The target is the toxin HigB-2 from Aquisphaera: MSHPPGFRPERLLTFIQVPPFPGQFHRLKLTDEDLRGIEITILDDPRQGVVVAGTHGLRKMRFARRGSNAGKSGAYRIFYLHLEEYGTVFLWAIILKGEAENLSAADREAIGRQVLRARQALERGVE

The starting design is a 64-residue minibinder: MRKKLPLYYVIFLFVLEAVKIFGKEDPLEAFKEFIDNLLRRYPEYGNKEEAKKIMEEFYKEYNQ

A model of the two together, with the target as the first chain:
């Protein structure tokens, strides 16, 4: 059993790593297996991450490496944005539990402006 | 290339904000690294030199 139930390879989401995610991932010494685990977790339910208030869709989710001592809570937090209409997930950041994972009101508002601007640009681009 | 402009603009906005919030990189260097990584994984998205030029143009306009 190499696939979770309901997994469909031909309906794969596109995953785009946005800086600083790749550098953070490398510094955390995470591997391709860990990345696949992150991707499968999101594919299983893209909405499982909690939307950060005011951001218009940036999600935060927990992640634990397979076989890690972090237990069920996960040692890592992943910030990602899912553009459903385009089958695309943008991985924005991966940080350790307890690091600056709480965003200020100003940061949330700034993210929200850019996400809304991005969604509007995509809507107008198809018109 | 014109049908890729909305995607590049979305990427531009997301890189700017993610670097500002979660990173400490220079945004232009972050764009260059991003373009290299993106086109390595998804070569169908376009040409590296064109994408970098487009991102530089967005950055100039943004800083107006």
């Amino acid at each position: 059993m190499s696939h979770p139930p309901g997994f469909r390879p031909e309906r794969l989401l596109t995953f785009i790593q946005v800086p600083p995610f790749p550098g953070q991932f490398h510094r955390l010494k995470l591997t391709d297996e860990d990345l696949r685990g992150i991707e499968i977790t999101i594919l299983d339910d893209p909405r499982q991450g909690v939307v950060v208030a005011g951001t218009h869709g940036l999600r935060k989710m927990r992640f634990a490496r397979r076989g890690s001592n972090a237990g069920k809570s996960g040692a890592y937090r992943i910030f990602y944005l899912h553009l459903e209409e385009y089958g695309t997930v943008f991985l924005w950041a991966i940080i350790l539990k307890g690091e600056a994972e709480n965003l200020s009101a100003a940061d949330r508002e700034a993210i929200g402006r850019q996400v809304l601007r991005a969604r509007q640009a995509l809507e107008r681009g198809v018109e | 290339m014109r049908k890729k402009l909305p995607l590049y603009y979305v990427i531009f906005l997301f890189v700017l904000e993610a670097v500002k919030i979660f990173g400490k990189e220079d945004p232009l260097e972050a764009f260059k690294e991003f373009i290299d990584n993106l086109l390595r994984r998804y070569p169908e998205y376009g040409n590296k030199e064109e994408a970098k030029k487009i991102m530089e143009e967005f950055y100039k306009e943004y800083n107006q």

The site combines the target's strand residues, including F90 and W92, a loop carrying V18, P19 and P20, and a helix running through I111, Q114, A118 and L122. The binder lays its first helix across this largely nonpolar surface, with its second helix alongside. All structures here are modeled, and every verdict on binding is a prediction drawn from those models, not a measurement. Each trial alters the running best, initially the starting design, and is compared with it. Substitutions always refer to the binder.

Problem 1. What does F14Y, in the first helix, do to binding?

Solution. It is expected to reduce affinity. The binder's F14 nestles among the target's L81, F90, W92, V115 and A118, whereas tyrosine keeps only A118. The added hydroxyl is probably hard to accommodate in such greasy surroundings, and a few new contacts elsewhere do not compensate. F14 stays.

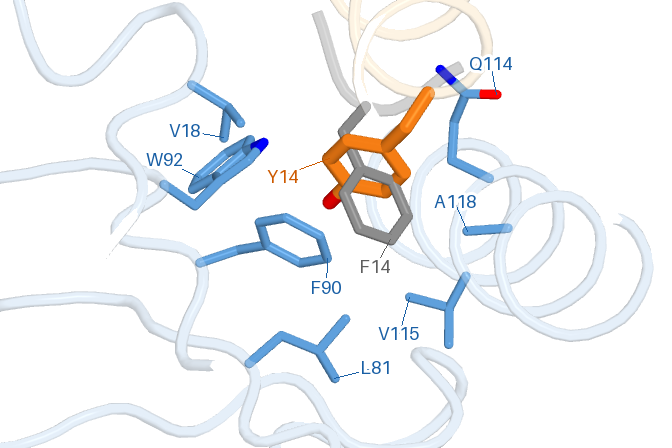
F14Y near the target's L81, F90, W92 and A118, with the old side chain gray, the new one orange and target residues blue. Only one of the repeated predictions is pictured each time, with dashes for its possible hydrogen bonds; the text goes by what most predictions agree on, which may be fewer bonds.

Problem 2. How does L38I, in the second helix, fare?

Solution. Predicted affinity is about the same. Neither leucine nor isoleucine holds a steady contact with the target here, so moving the side chain's branch point has little to act on. L38 is retained.

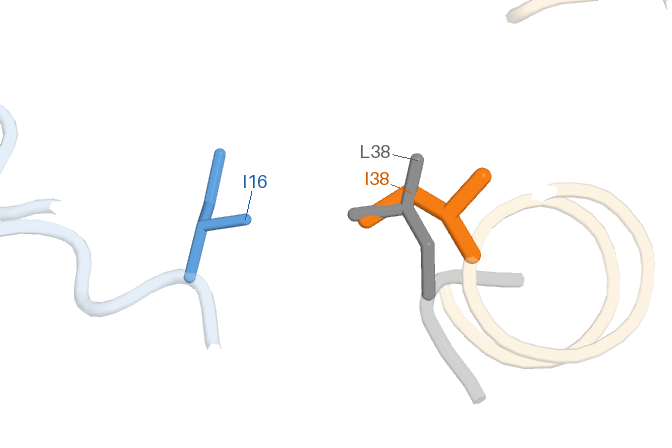
L38I with the target's I16.

Problem 3. What follows from combining F14A, A18E and F22N in the first helix?

Solution. The set is expected to hurt badly, and the binder can no longer be placed reliably. Beforehand, its F14 fills the nonpolar patch, A18 lies against the target's W92, and F22 meets the target's P20, F79, A93 and L103. Removing both rings while putting a charge beside W92 plausibly strips away the interface's core, though the individual effects cannot be separated. None is kept.

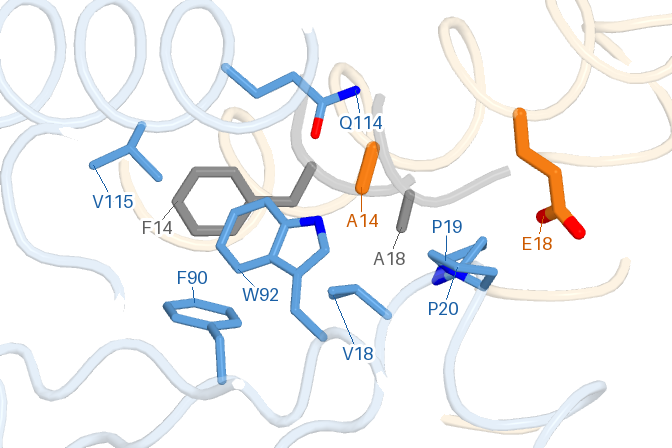
F14A and A18E with the target's V18, P19, F90 and W92.

Problem 4. How do Y9R and I21L, toward opposite ends of the first helix, affect binding?

Solution. Together they are expected to reduce affinity. Arginine loses the tyrosine's contact with the target's A121, and leucine touches the target's A110 instead of D107 and I111. The binder's E17 also leaves the target's W92 and A110. The fit along the target's helix seems to suffer, through either change or both, and the pair is dropped.

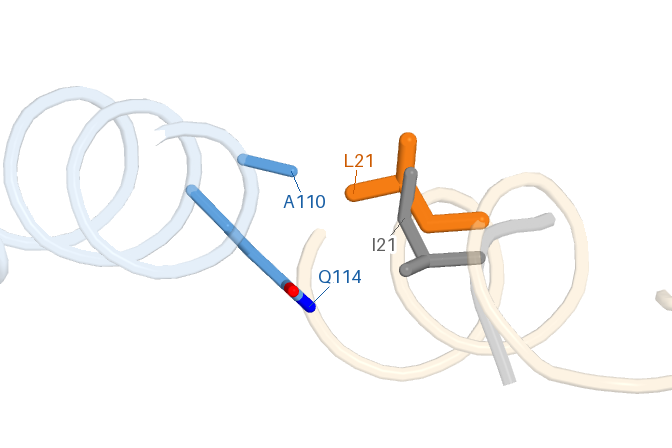
I21L with the target's A110 and Q114, the old binder overlaid on the new pose.

Problem 5. What happens with A18I in the first helix and F34I in the second?

Solution. This pair is expected to hurt. The binder's I18 reaches the target's V18 as well as W92, while I34 keeps the target's P19 but gives up I16. The pose shifts, and the binder's F14 loses the target's W92. Extra bulk at position 18 may push the helix aside, although the lost ring at 34 could also matter. Neither carries forward.

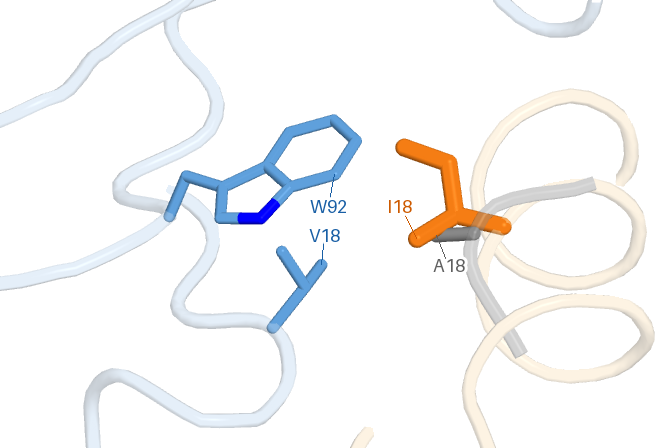
A18I with the target's V18 and W92, the old binder overlaid on the new pose.

Problem 6. What is the effect of Y42T, in a loop after the second helix?

Solution. Little change in affinity is expected. The tyrosine only grazes the target's T14 and F15, and the shorter threonine makes no lasting contact. Such a marginal touch apparently contributes little. The running best keeps Y42.

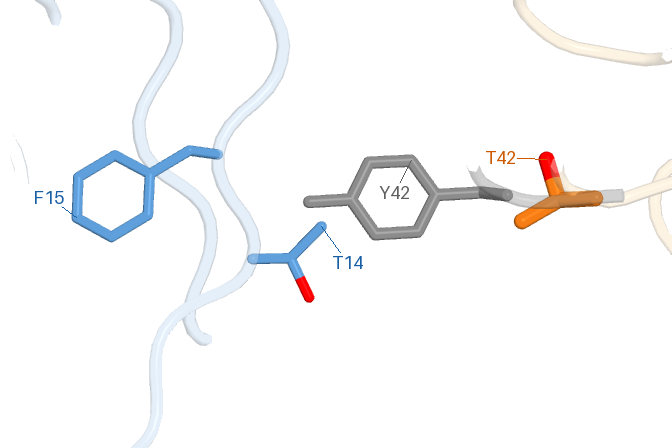
Y42T with the target's T14 and F15.

Problem 7. What does V10A do in the first helix?

Solution. It is expected to enhance affinity. Alanine keeps the valine's contacts with the target's A118 and L122. Meanwhile the binder's I11 gains the target's F90, F14 gains L83, and F22 gains L58. A smaller side chain may let the helix settle more snugly, and alanine also favors helical structure. V10A joins the running best.

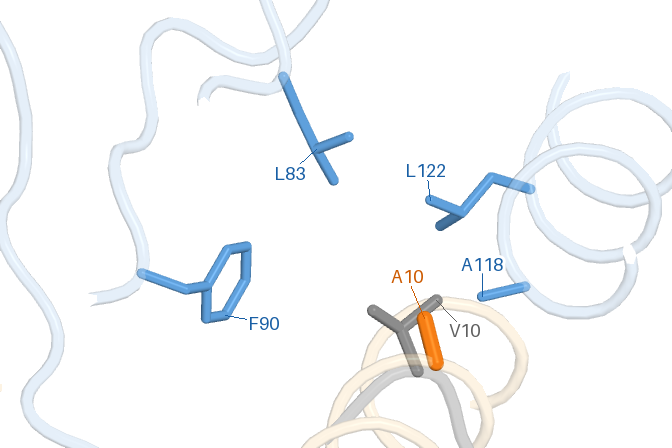
V10A with the target's L83, F90, A118 and L122.

Problem 8. How do E17D, A18E and F22H, all in the first helix, fare together?

Solution. A large loss of affinity is expected, and no dependable bound arrangement emerges. The binder's E17 previously lies along the target's W92, A110, I111 and Q114, a span the shorter aspartate may not cover. Glutamate at 18 brings charge toward W92, and histidine makes position 22 more polar. Any of these could contribute, and all are discarded.

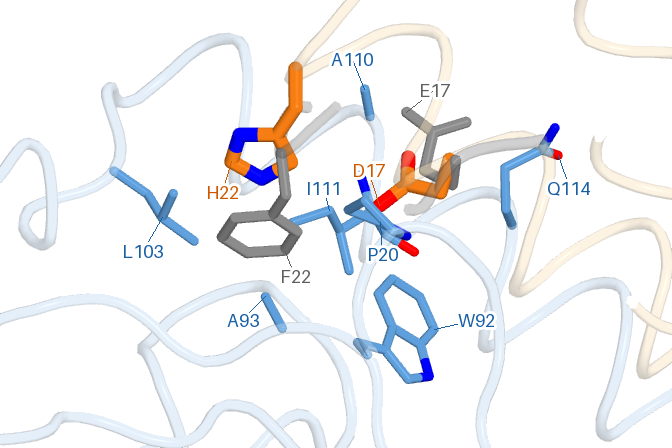
F22H and E17D with the target's P20, W92, L103 and I111, the variant overlaid on the earlier pose.

Problem 9. What comes of F22Y in the first helix with F34A in the second?

Solution. The combination is expected to hurt. Tyrosine retains only the target's P20, losing the pocket formed by L58, F79, W92, A93 and L103. Alanine at 34 gives up the target's I16, V18 and P19 and merely brushes Q17, and the pose moves. A hydroxyl in a nonpolar pocket and a missing ring over the loop are both plausible costs. Both phenylalanines stay.

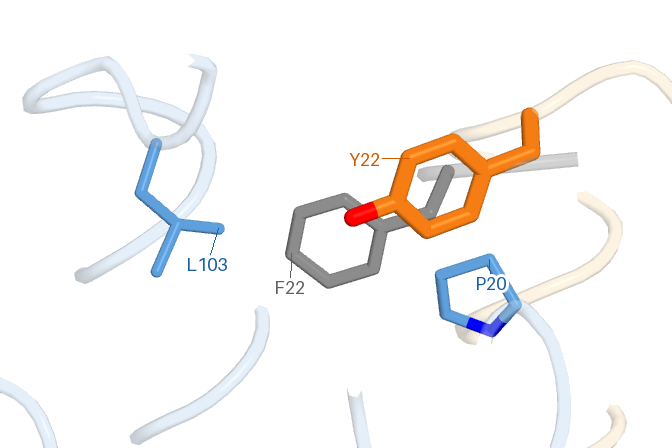
F22Y with the target's P20 and L103, the old binder overlaid on the new pose.

Problem 10. What about L13F in the first helix with A30Y in the second?

Solution. These are expected to reduce affinity sharply, leaving the binder's position uncertain. Its L13 normally rests against the target's Q114, R117 and A118, and its A30 against the target's P19. Larger rings may crowd either spot, but there is no reliable structure to show which. The pair is set aside.

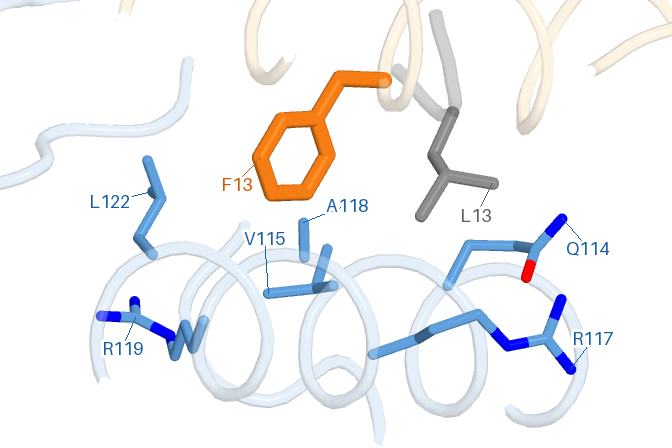
L13F with the target's Q114, R117 and A118, the variant overlaid on the earlier pose.

Problem 11. What does F22V do on its own?

Solution. It is expected to hurt greatly. Valine touches only the target's P20, leaving the rest of the pocket and losing the backbone hydrogen bond with the target's Q24. Farther along the helix, the binder's F14 loses the target's L81, L83 and A118. This single substitution suggests that being nonpolar is not enough at position 22: the side chain also needs reach. F22 remains.

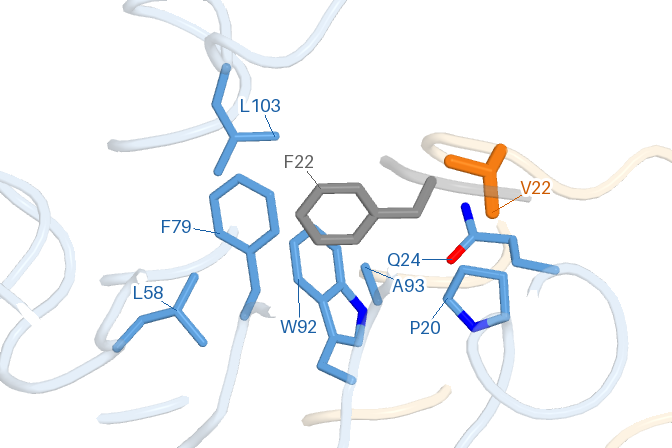
F22V with the target's P20, L58, F79, W92 and L103.

Problem 12. How does E17D fare alongside F22Y?

Solution. Affinity is expected to fall steeply, with no trustworthy placement of the binder. Aspartate shortens the side chain lying across the target's W92 and I111, while tyrosine adds a hydroxyl to the ring that occupies the pocket by F79. Neither is tested alone, so their shares are unknown. Neither is adopted.

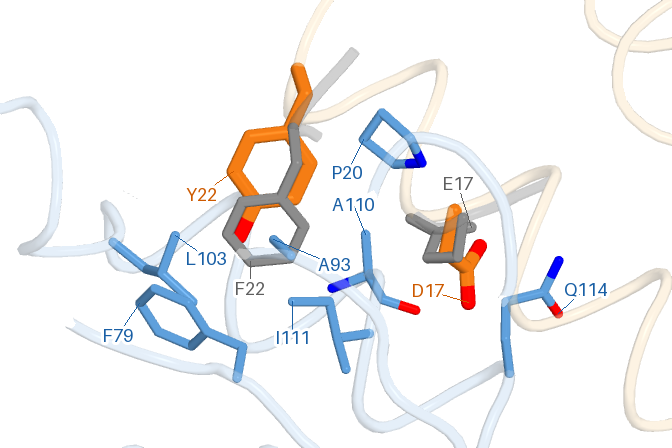
F22Y and E17D with the target's P20, F79, I111 and Q114, the variant overlaid on the earlier pose.

Problem 13. What happens when F22Y is paired with L38M in the second helix?

Solution. The pair is expected to hurt severely, and the modeled complex is unreliable. In the running best, the binder's L38 now touches the target's I16, so methionine could disturb that contact. However, every variant with Y22 fares worse, whatever accompanies it, which points toward the hydroxyl without isolating it. The running best stands.

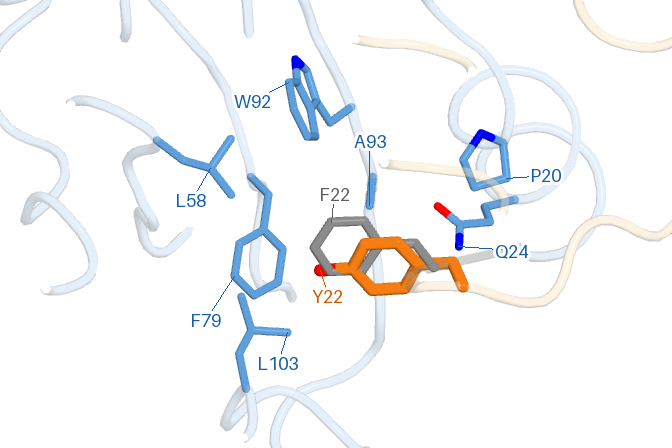
F22Y with the target's P20, L58, F79 and L103, the variant overlaid on the earlier pose.

Problem 14. What do R2V, in the N-terminal loop, and I11W, in the first helix, do together?

Solution. They are expected to enhance affinity greatly. Arginine has no stable partner on the target, but valine sits against the target's Y86 and L122, and the binder's K3 gains a backbone-to-backbone hydrogen bond with the target's G125. Tryptophan keeps the isoleucine's contact with the target's F90, offering a broader surface. A newly anchored terminus and the larger ring could each help. Both enter the running best.

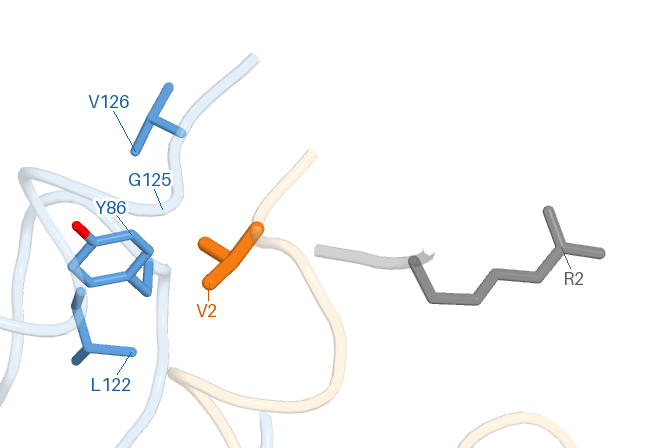
R2V with the target's Y86, L122 and G125, the old binder overlaid on the new pose.

Problem 15. How do F22L and the loop substitutions M1D and Y45F affect binding?

Solution. The trio is expected to reduce affinity. Leucine keeps the target's P20, W92 and A93 and the bond with Q24, but misses L58, F79 and L103. Aspartate loses the binder's backbone hydrogen bond with the target's E127, perhaps through charge repulsion, and the K3 bond to the target's G125 also goes. F45 sits more firmly against the target's T14, which apparently cannot offset an underfilled pocket and a looser terminus. None is retained.

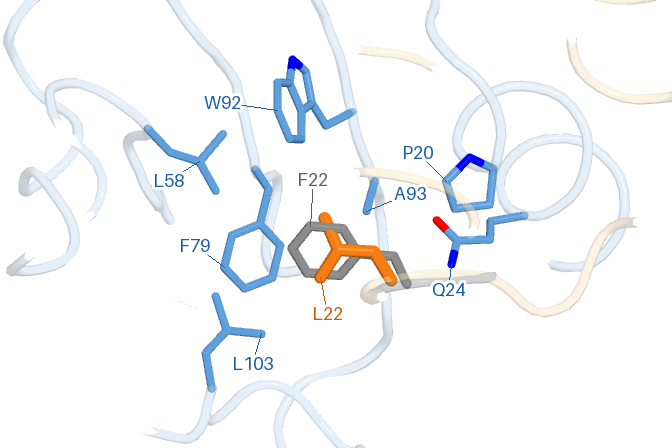
F22L with the target's P20, L58, F79, W92 and L103.

Problem 16. What follows from Y9Q and A18L in the first helix?

Solution. They are expected to hurt substantially. Glutamine loses the tyrosine's faint contact with the target's R117 and A121. Leucine reaches the target's Q114 as well as W92, but the binder shifts, its V2 leaving the target's Y86 and its K3 and P6 leaving G125. As with A18I, crowding at position 18 is a reasonable but unproven explanation. Y9 and A18 stay.

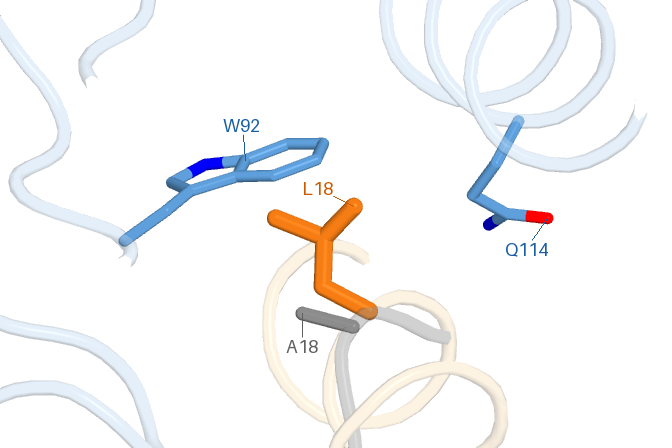
A18L with the target's W92 and Q114, the old binder overlaid on the new pose.

Problem 17. What comes of M1H and K3R at the N-terminus, with F14I in the first helix?

Solution. This set is expected to help. Both terminal residues keep their backbone hydrogen bonds. Histidine adds a hydrogen bond to the target's E127, while arginine bonds to the backbone of the target's R124 and lies against E127. Isoleucine retains the target's L81, F90, W92 and A118 but not L83, and the binder's F22 loses its bond with the target's Q24. The new polar contacts may drive the gain, so I14 could be helpful or simply tolerated. All three are kept.

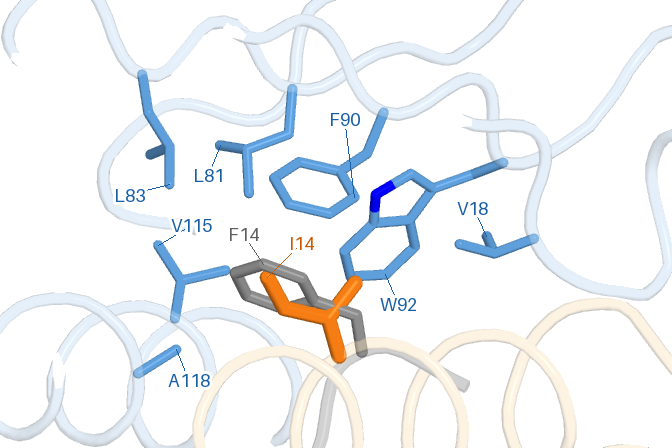
F14I with the target's L81, L83, F90, W92 and A118.

The best design overall carries M1H, R2V, K3R, V10A, I11W and F14I, and is predicted to bind far better than the starting design, with a confidently modeled interface: HVRKLPLYYAWFLIVLEAVKIFGKEDPLEAFKEFIDNLLRRYPEYGNKEEAKKIMEEFYKEYNQ

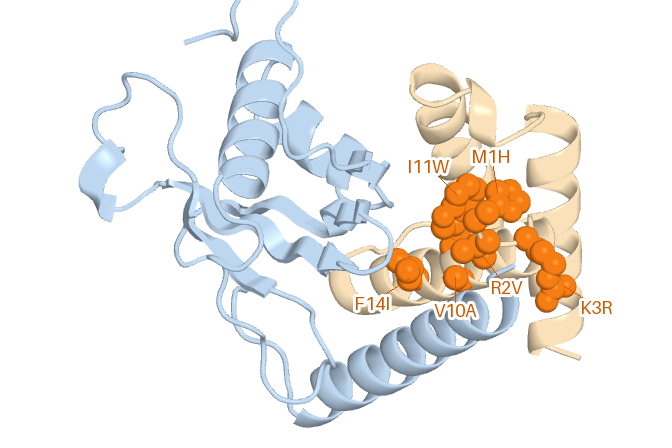
The final complex, with the target pale blue, the binder pale orange and side chains that differ from the start as orange spheres.

For this target, the predictions favor a helix held by nonpolar side chains at binder positions 14 and 22. Position 14 suits phenylalanine or isoleucine against the target's L81, F90 and W92. Position 22 favors phenylalanine, which reaches the target's L58, F79 and L103. Variants with polar or smaller residues at 22, or tyrosine or alanine at 14, all fare worse, though most carry other changes too.

Around these anchors, the models favor alanine at binder position 10 and support keeping A18 and A30 small, E17 long, and L13, I21 and F34 in place, with those last six inferred only from combined substitutions. The best design also sets W11 against the target's F90, V2 against its Y86 and L122, and hydrogen-bond donors at positions 1 and 3 near its R124 and E127. The predictions argue against bulk or charge beside the target's W92 at position 18, and possibly against an acidic residue facing E127. The single substitutions at binder positions 38 and 42 make little predicted difference.